Side-chain swaps in a minibinder for a bacterial protein

The target is a bacterial gamma-butyrobetaine hydroxylase-like N-terminal domain-containing protein.

Target sequence: MILPQNIELTDPQTIRVEWRDGHLSLFSSRTLRLQCPCASCVNEWTGERTVREETIPADIRPTSWSLVGQYALAIGFSDGHNTGIYSFDLLRDLCPCDLCREERL

Starting binder sequence: SPARPFLFVEDDRVRALNPQGVFAVGPLKDDKIEVILDSLDEQVDRDLSPEQRALLDRSRAFLRERLQ

Co-folded model of the target and the binder:
């Protein structure tokens, strides 16, 4: 089961997630904000992303986080966007490391 | 810090409620039913509105049937 062990907001624009399986994910705040799964950012019916890249500040920062059970991570952002709830599966799918990227090919 | 979202299941999707509204978290996947149910069980002792309590009870009952 994919579960985080430690979560840190580092380098004001980075979310660091250590997973219990020993994997490490370094997420850019901008990437997570652009990939927010909430209804304001994704059309629920079509799956199309409705948030536009130019509306997201280049210096967007995470401001807070909390766990949602054993299922997801809720992240608040410096633009006031607080509806970002990312399942742990989604976070692993978004992991930028070479191993995770190769698994997606 | 954001208010802790309230998690539930509706329309074959995992959904959440916070002060900004209701939004989908993702599709309900068969291999995630147990972890979602455990996450819903953690919400039982929260101070929930009657509407939220009803959503929680229905969501938990629905997921328990899917595990059978």
């Amino acid at each position: 089961m994919i579960l985080p062990q430690n979560i840190e907001l580092t380098d004001p624009q980075t979310i660091r997630v250590e997973w219990r399986d020993g994997h490490l994910s370094l997420f850019s705040s901008r990437t997570l904000r652009l990939q927010c799964p909430c209804a304001s950012c994704v059309n629920e019916w079509t799956g199309e992303r409705t948030v536009r890249e130019e509306t997201i500040p280049a210096d967007i920062r995470p401001t807070s986080w909390s766990l949602v059970g054993q299922y997801a991570l809720a992240i608040g952002f410096s633009d006031g966007h607080n509806t970002g709830i990312y399942s742990f599966d989604l976070l692993r799918d978004l992991c930028p490391c070479d191993l995770c990227r190769e698994e997606r090919l | 810090s954001p208010a802790r979202p309230f998690l539930f299941v509706e329309d074959d999707r995992v959904r959440a409620l916070n002060p900004q509204g209701v939004f989908a978290v993702g599709p309900l996947k068969d291999d995630k039913i147990e972890v979602i149910l455990d996450s819903l069980d953690e919400q039982v002792d929260r101070d929930l509105s009657p509407e939220q309590r009803a959503l929680l009870d229905r969501s938990r009952a629905f997921l328990r049937e899917r595990l059978q």

All structures and binding outcomes here are computed predictions, not assay measurements.

Trial 1. The starting binder is the first parent, meaning the best design so far. Its helix residue D31 has no lasting target contact. What does D31E do? Result: The calculation is indifferent, and the parent stays. E31 finds no steady partner either, which probably explains why its extra length matters little.

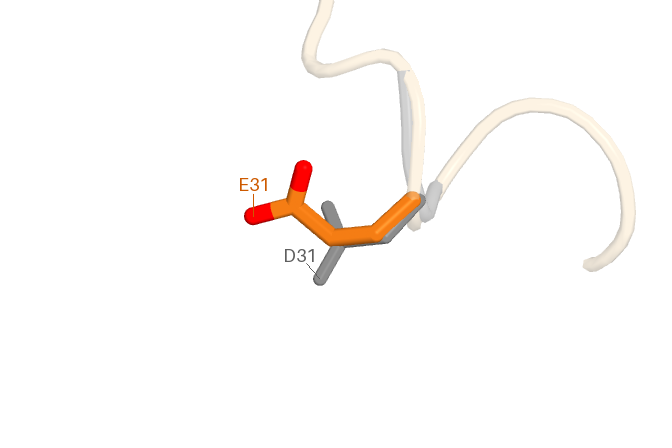
D31E, with no target residue near enough to draw; close-ups show old side chains in gray, new ones in orange and target residues in blue. Dashes in these pictures mark polar contacts in a single prediction; the discussion ignores those that don't recur across predictions.

Trial 2. S39, in the binder's helix, hydrogen-bonds to the backbone of target Q70. How does S39T fare? Result: The calculation favors it, and it becomes the parent. T39 gives up that bond and rests against target V68 and G69, so the added methyl group may supply useful packing. Elsewhere, binder D31 now lies near the like-charged target D89.

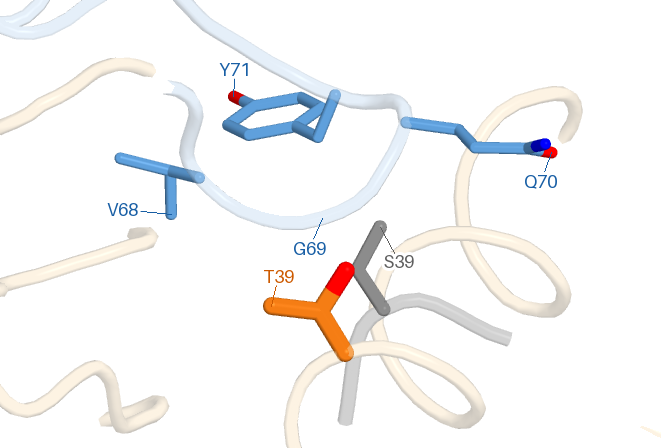
S39T beside target V68, G69, Q70 and Y71.

Trial 3. Binder A24, in the third strand, grazes target P37, C38, A39 and E44, while binder D31 sits near target D89. What comes of A24N+D31E? Result: The pair is favored and carried forward. N24 only brushes target P37 and E44, E31 has no steady contact, and binder Q20 and F23 pick up target T83 and A39, respectively. Relief of repulsion from D89 may help, but neither swap is tested alone on this parent.

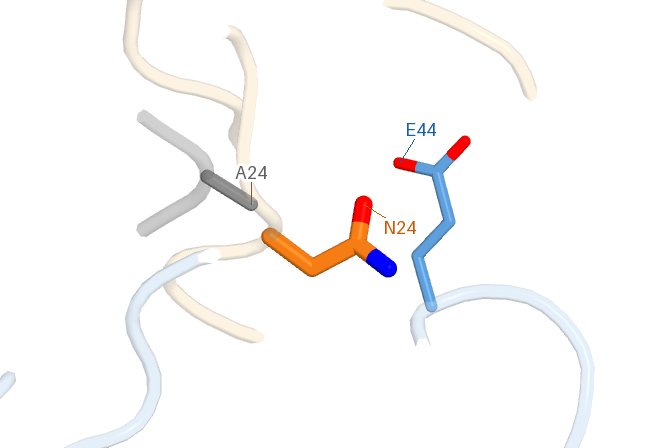
A24N beside target E44.

Trial 4. Binder L7, in the first strand, lies against target V68 and Y71, and binder I36, in the helix, also meets Y71. What is the effect of L7A+I36L? Result: The calculation strongly disfavors the pair and cannot place the binder reliably. Shrinking one side chain and reshaping the other may spoil the nonpolar cover around Y71, though either could be responsible.

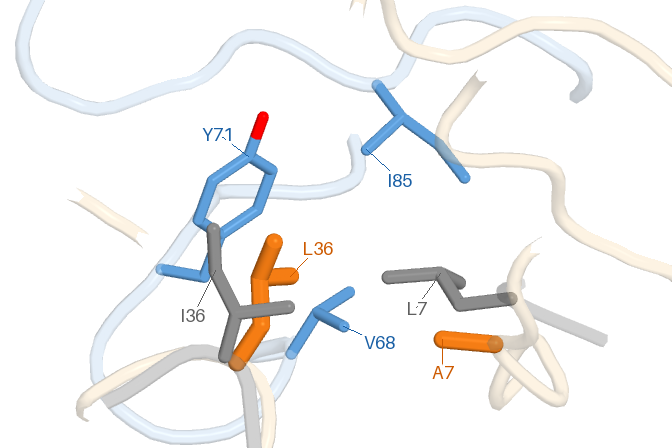
L7A+I36L beside target V68, Y71 and I85.

Trial 5. Binder A3 makes a backbone-to-backbone hydrogen bond with target N82, and binder Q20 touches target T83; both are loop residues. How is A3G+Q20Y judged? Result: It is heavily disfavored, with no dependable binding geometry. Glycine may loosen the backbone, or tyrosine may crowd T83; the trial cannot separate the two.

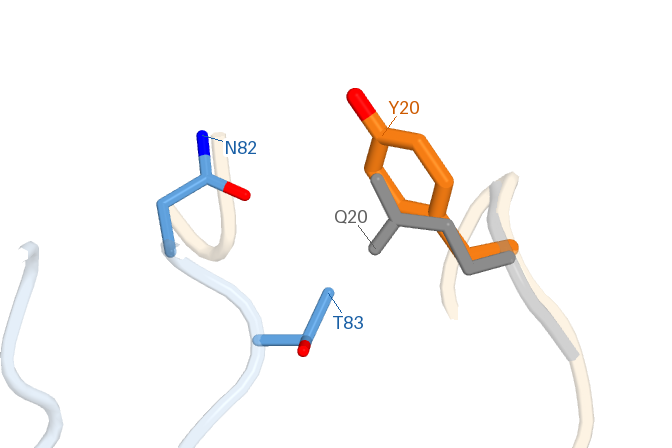
Q20Y, laid onto the parent's pose, beside target N82 and T83.

Trial 6. K32, in the binder's helix, forms a salt bridge with target D89. What happens with K32E? Result: The calculation disfavors it by a wide margin. E32 touches target M1 but places its negative charge near D89. Trading attraction for repulsion is a plausible cost in this particular parent.

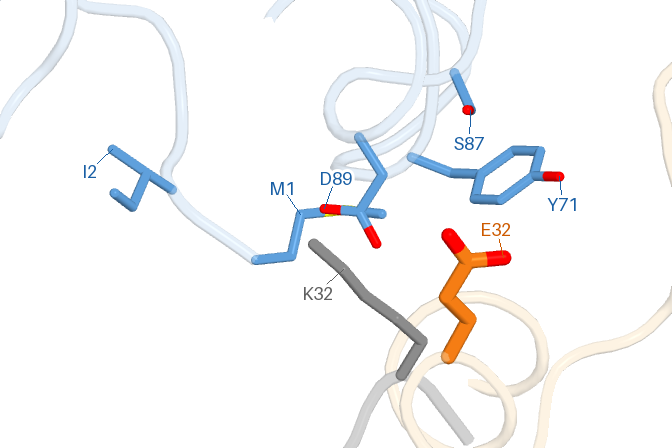
K32E beside target M1, I2, Y71, S87 and D89.

Trial 7. Binder A16, in the second strand, just reaches target I85, and binder G26, in the third, skims target Y71. Where does A16I+G26H lead? Result: Favored by the calculation, this pair becomes the parent, and the binder shifts on the target. I16 presses against Y71 and I85. H26 contacts both, as well as target S87, and hydrogen-bonds to Y71 and the I85 backbone. Binder V22 gains target C38, while binder F23 loses its packing there. The larger side chains probably fill unused space, but the credit cannot be divided.

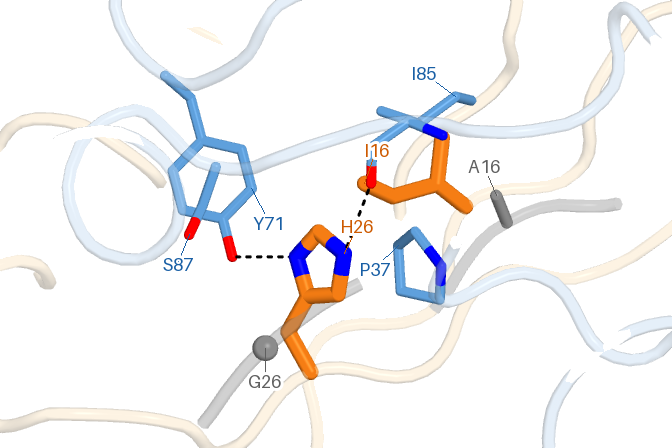
A16I+G26H beside target P37, Y71, I85 and S87.

Trial 8. Binder N24 now hydrogen-bonds to the backbones of target C38, T83 and I85, and binder I36 still leans on target Y71. What follows from N24F+I36H? Result: The pair is strongly disfavored, and no trustworthy complex emerges. Phenylalanine cannot reproduce the amide's hydrogen bonds, and histidine makes a nonpolar contact more polar. Either change could explain the loss.

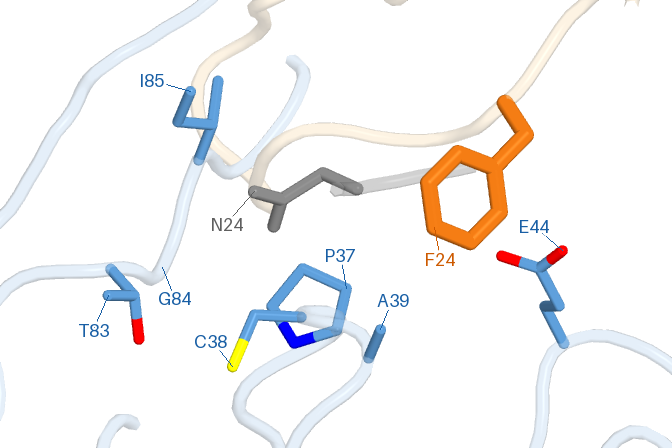
N24F, laid onto the parent's pose, beside target P37, C38, T83, G84 and I85.

Trial 9. In the current parent, binder K32 touches target D89 and forms a salt bridge with it. How does K32E fare here? Result: The calculation favors it, and it is carried forward. E32 again meets target M1 and lies near D89. Binder N24 gains target G84, and binder H26 gains target P37 and Y86 while losing its hydrogen bond to Y71. E32's own contacts do not explain the reversal from trial 6; perhaps the shifted pose lets the third strand settle closer once the bridge is gone.

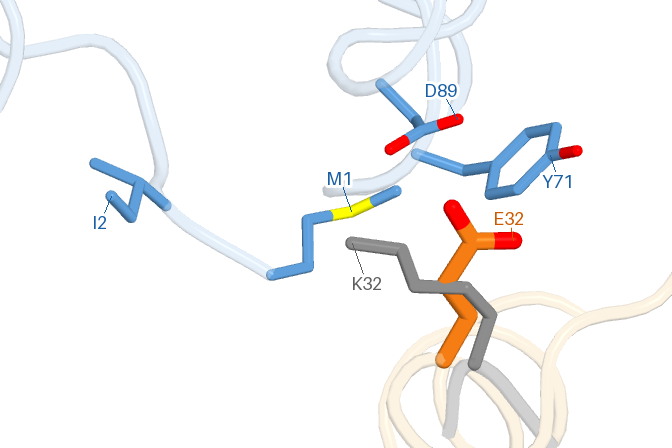
K32E beside target M1, I2, Y71 and D89.

Trial 10. S1, at the binder's tip, has no regular partner, while V22, in its third strand, nestles against target C38, A39 and T83. What does S1G+V22T do? Result: It is sharply disfavored, and the binder's placement becomes uncertain. V22T is the likelier cause because it alters a contact, though this pair alone cannot establish that.

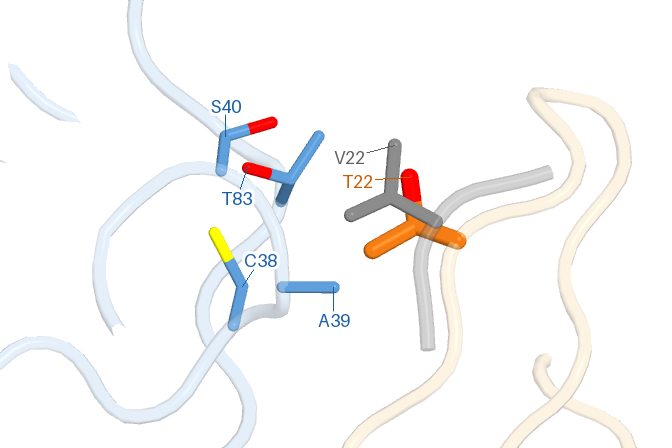
V22T, laid onto the parent's pose, beside target C38, A39, S40 and T83.

Trial 11. Binder R13, in the second strand, makes no steady target contact. Binder N24 fits against target P37, C38, G84 and I85 and bonds to the backbone there and at T83, except at P37 and G84. How does R13Y+N24Y compare? Result: The calculation strongly disfavors it. Y13 stays unengaged. Y24 touches target P37, Y71 and I85 and hydrogen-bonds to Y71, but the backbone bonds vanish, as does the salt bridge from binder R15 to target E44. Together with trial 8, this suggests that a ring cannot replace the small amide, although neither trial isolates position 24.

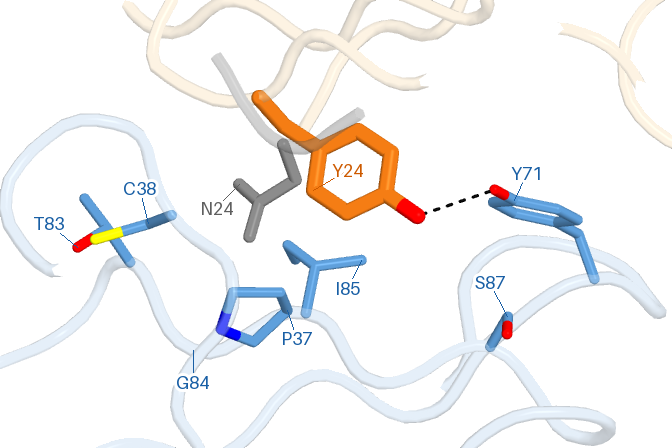
N24Y beside target P37, C38, Y71, T83, G84, I85 and S87.

Trial 12. Binder V22 sits against target C38, A39 and T83. What does V22T do alone? Result: It too is heavily disfavored, leaving no reliable pose, so this swap suffices to account for trial 10. Threonine has nearly valine's shape, which suggests that the site tolerates a hydroxyl poorly in place of a methyl.

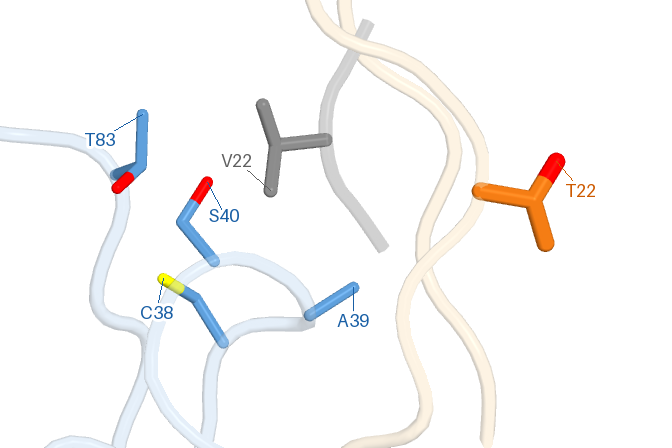
V22T, laid onto the parent's pose, beside target C38, A39, S40 and T83.

Trial 13. In the binder's helix, E31 grazes target M1 and I36 contacts target Y71. What comes of E31D+I36V? Result: The calculation has no clear preference, so the parent stays. D31 hydrogen-bonds to the M1 backbone, and V36 still reaches Y71. A smaller branched side chain seems adequate at 36, at least in this pairing.

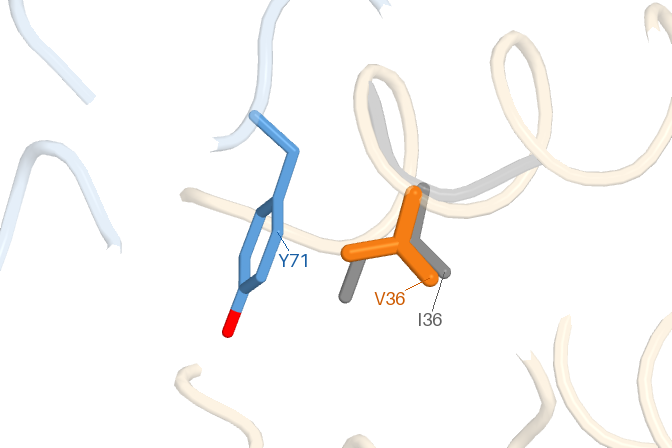
I36V beside target Y71.

Trial 14. K29, in a binder loop, lies against target D89 in a salt bridge. How is K29H judged? Result: The swap is strongly disfavored, and the calculation finds no convincing complex. Histidine is shorter and mostly uncharged, so it probably cannot keep the bridge, which may matter more with E32 also near D89.

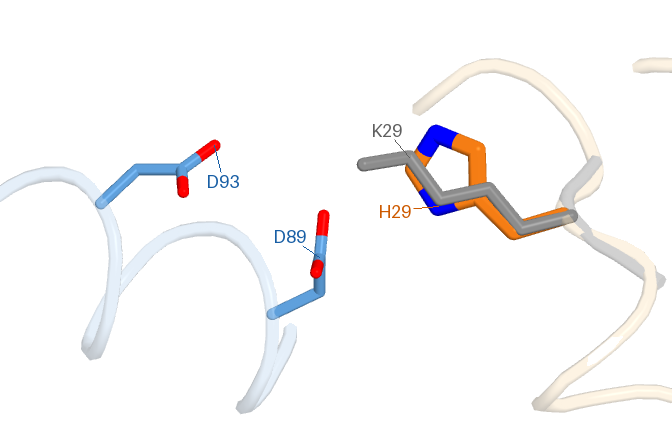
K29H, laid onto the parent's pose, beside target D89 and D93.

Trial 15. Binder L7 now rests on target Y71. What is the effect of L7Q? Result: The calculation disfavors it heavily, with no secure placement of the binder. A polar amide likely makes a poor substitute for leucine against the ring, and it may also weaken the binder's own packing.

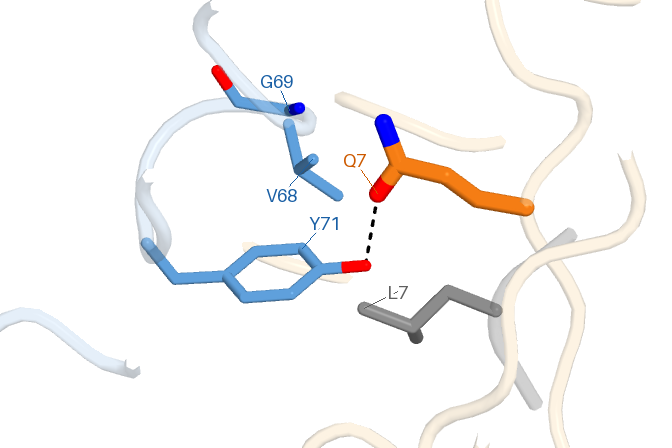
L7Q beside target V68, G69 and Y71.

Trial 16. V25, in the binder's third strand, touches target E44. What happens with V25H? Result: It is neither favored nor disfavored, and the parent is kept. H25 holds the same contact, suggesting that this position has room for varied side chains.

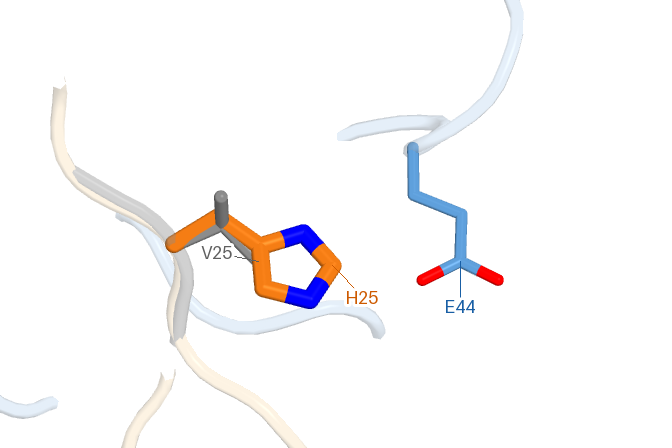
V25H beside target E44.

Trial 17. Binder F23, in the third strand, shares a backbone-to-backbone hydrogen bond with target A39. Binder E32 touches target M1 and sits near D89. Where does F23Y+E32P lead? Result: The pair is disfavored by a wide margin. Y23 keeps the backbone bond and P32 still meets M1, but binder K29 loses its packing against D89. Proline may distort the helix, though a cost from the tyrosine cannot be excluded.

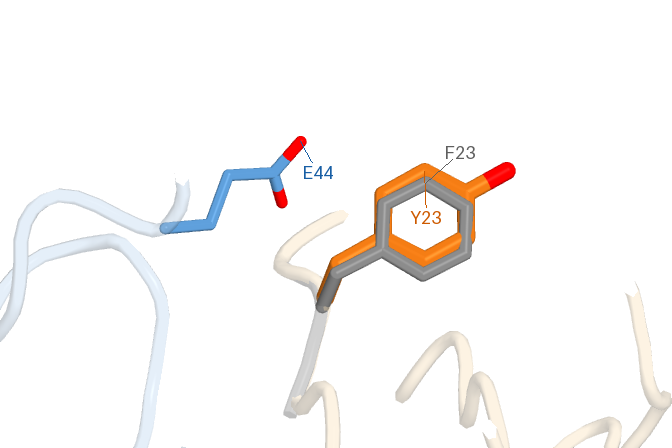
F23Y beside target E44.

Trial 18. The parent's L7 contacts target Y71. How does L7I fare? Result: The calculation rates it about level with the parent, which stays. I7 preserves the contact. Set beside L7Q, this suggests that nonpolar bulk matters more here than exact branching.

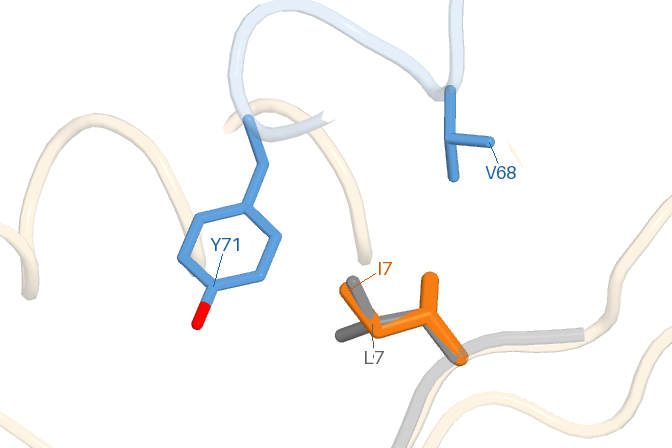
L7I beside target V68 and Y71.

The best design overall comes from trial 9 and carries A16I+A24N+G26H+D31E+K32E+S39T. The calculation favors it greatly over the start and models its interface with confidence.

Final binder sequence: SPARPFLFVEDDRVRILNPQGVFNVHPLKDEEIEVILDTLDEQVDRDLSPEQRALLDRSRAFLRERLQ

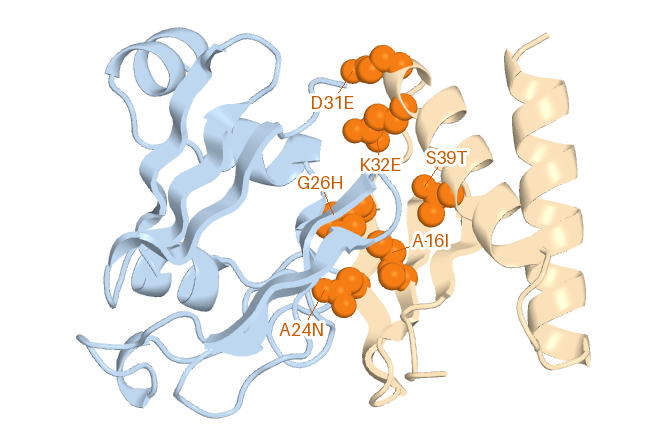
The final complex, with the target in pale blue, the binder in pale orange and side chains that differ from the start as orange spheres.

The predictions favor a binder that covers target Y71 and I85 with nonpolar side chains: leucine or isoleucine at binder position 7, isoleucine at 16, and isoleucine or valine at 36. Threonine is preferred to serine at 39, beside target G69. In the binder's third strand, they favor valine at 22 against target C38, A39 and T83, asparagine at 24 bonding to the target backbone, and histidine at 26 reaching target P37, Y71, Y86 and S87. The choices at 16, 24 and 26 rest on paired swaps.

Among charged residues, the preferred design keeps binder K29 paired with target D89 and binder R15 with target E44. Glutamate at binder 32 is favored only in the later, shifted pose, while positions 25 and 31 appear permissive. The predictions argue against polar replacements at 7 and 22 and histidine at 29, and, less certainly, against aromatic rings at 24 and proline at 32.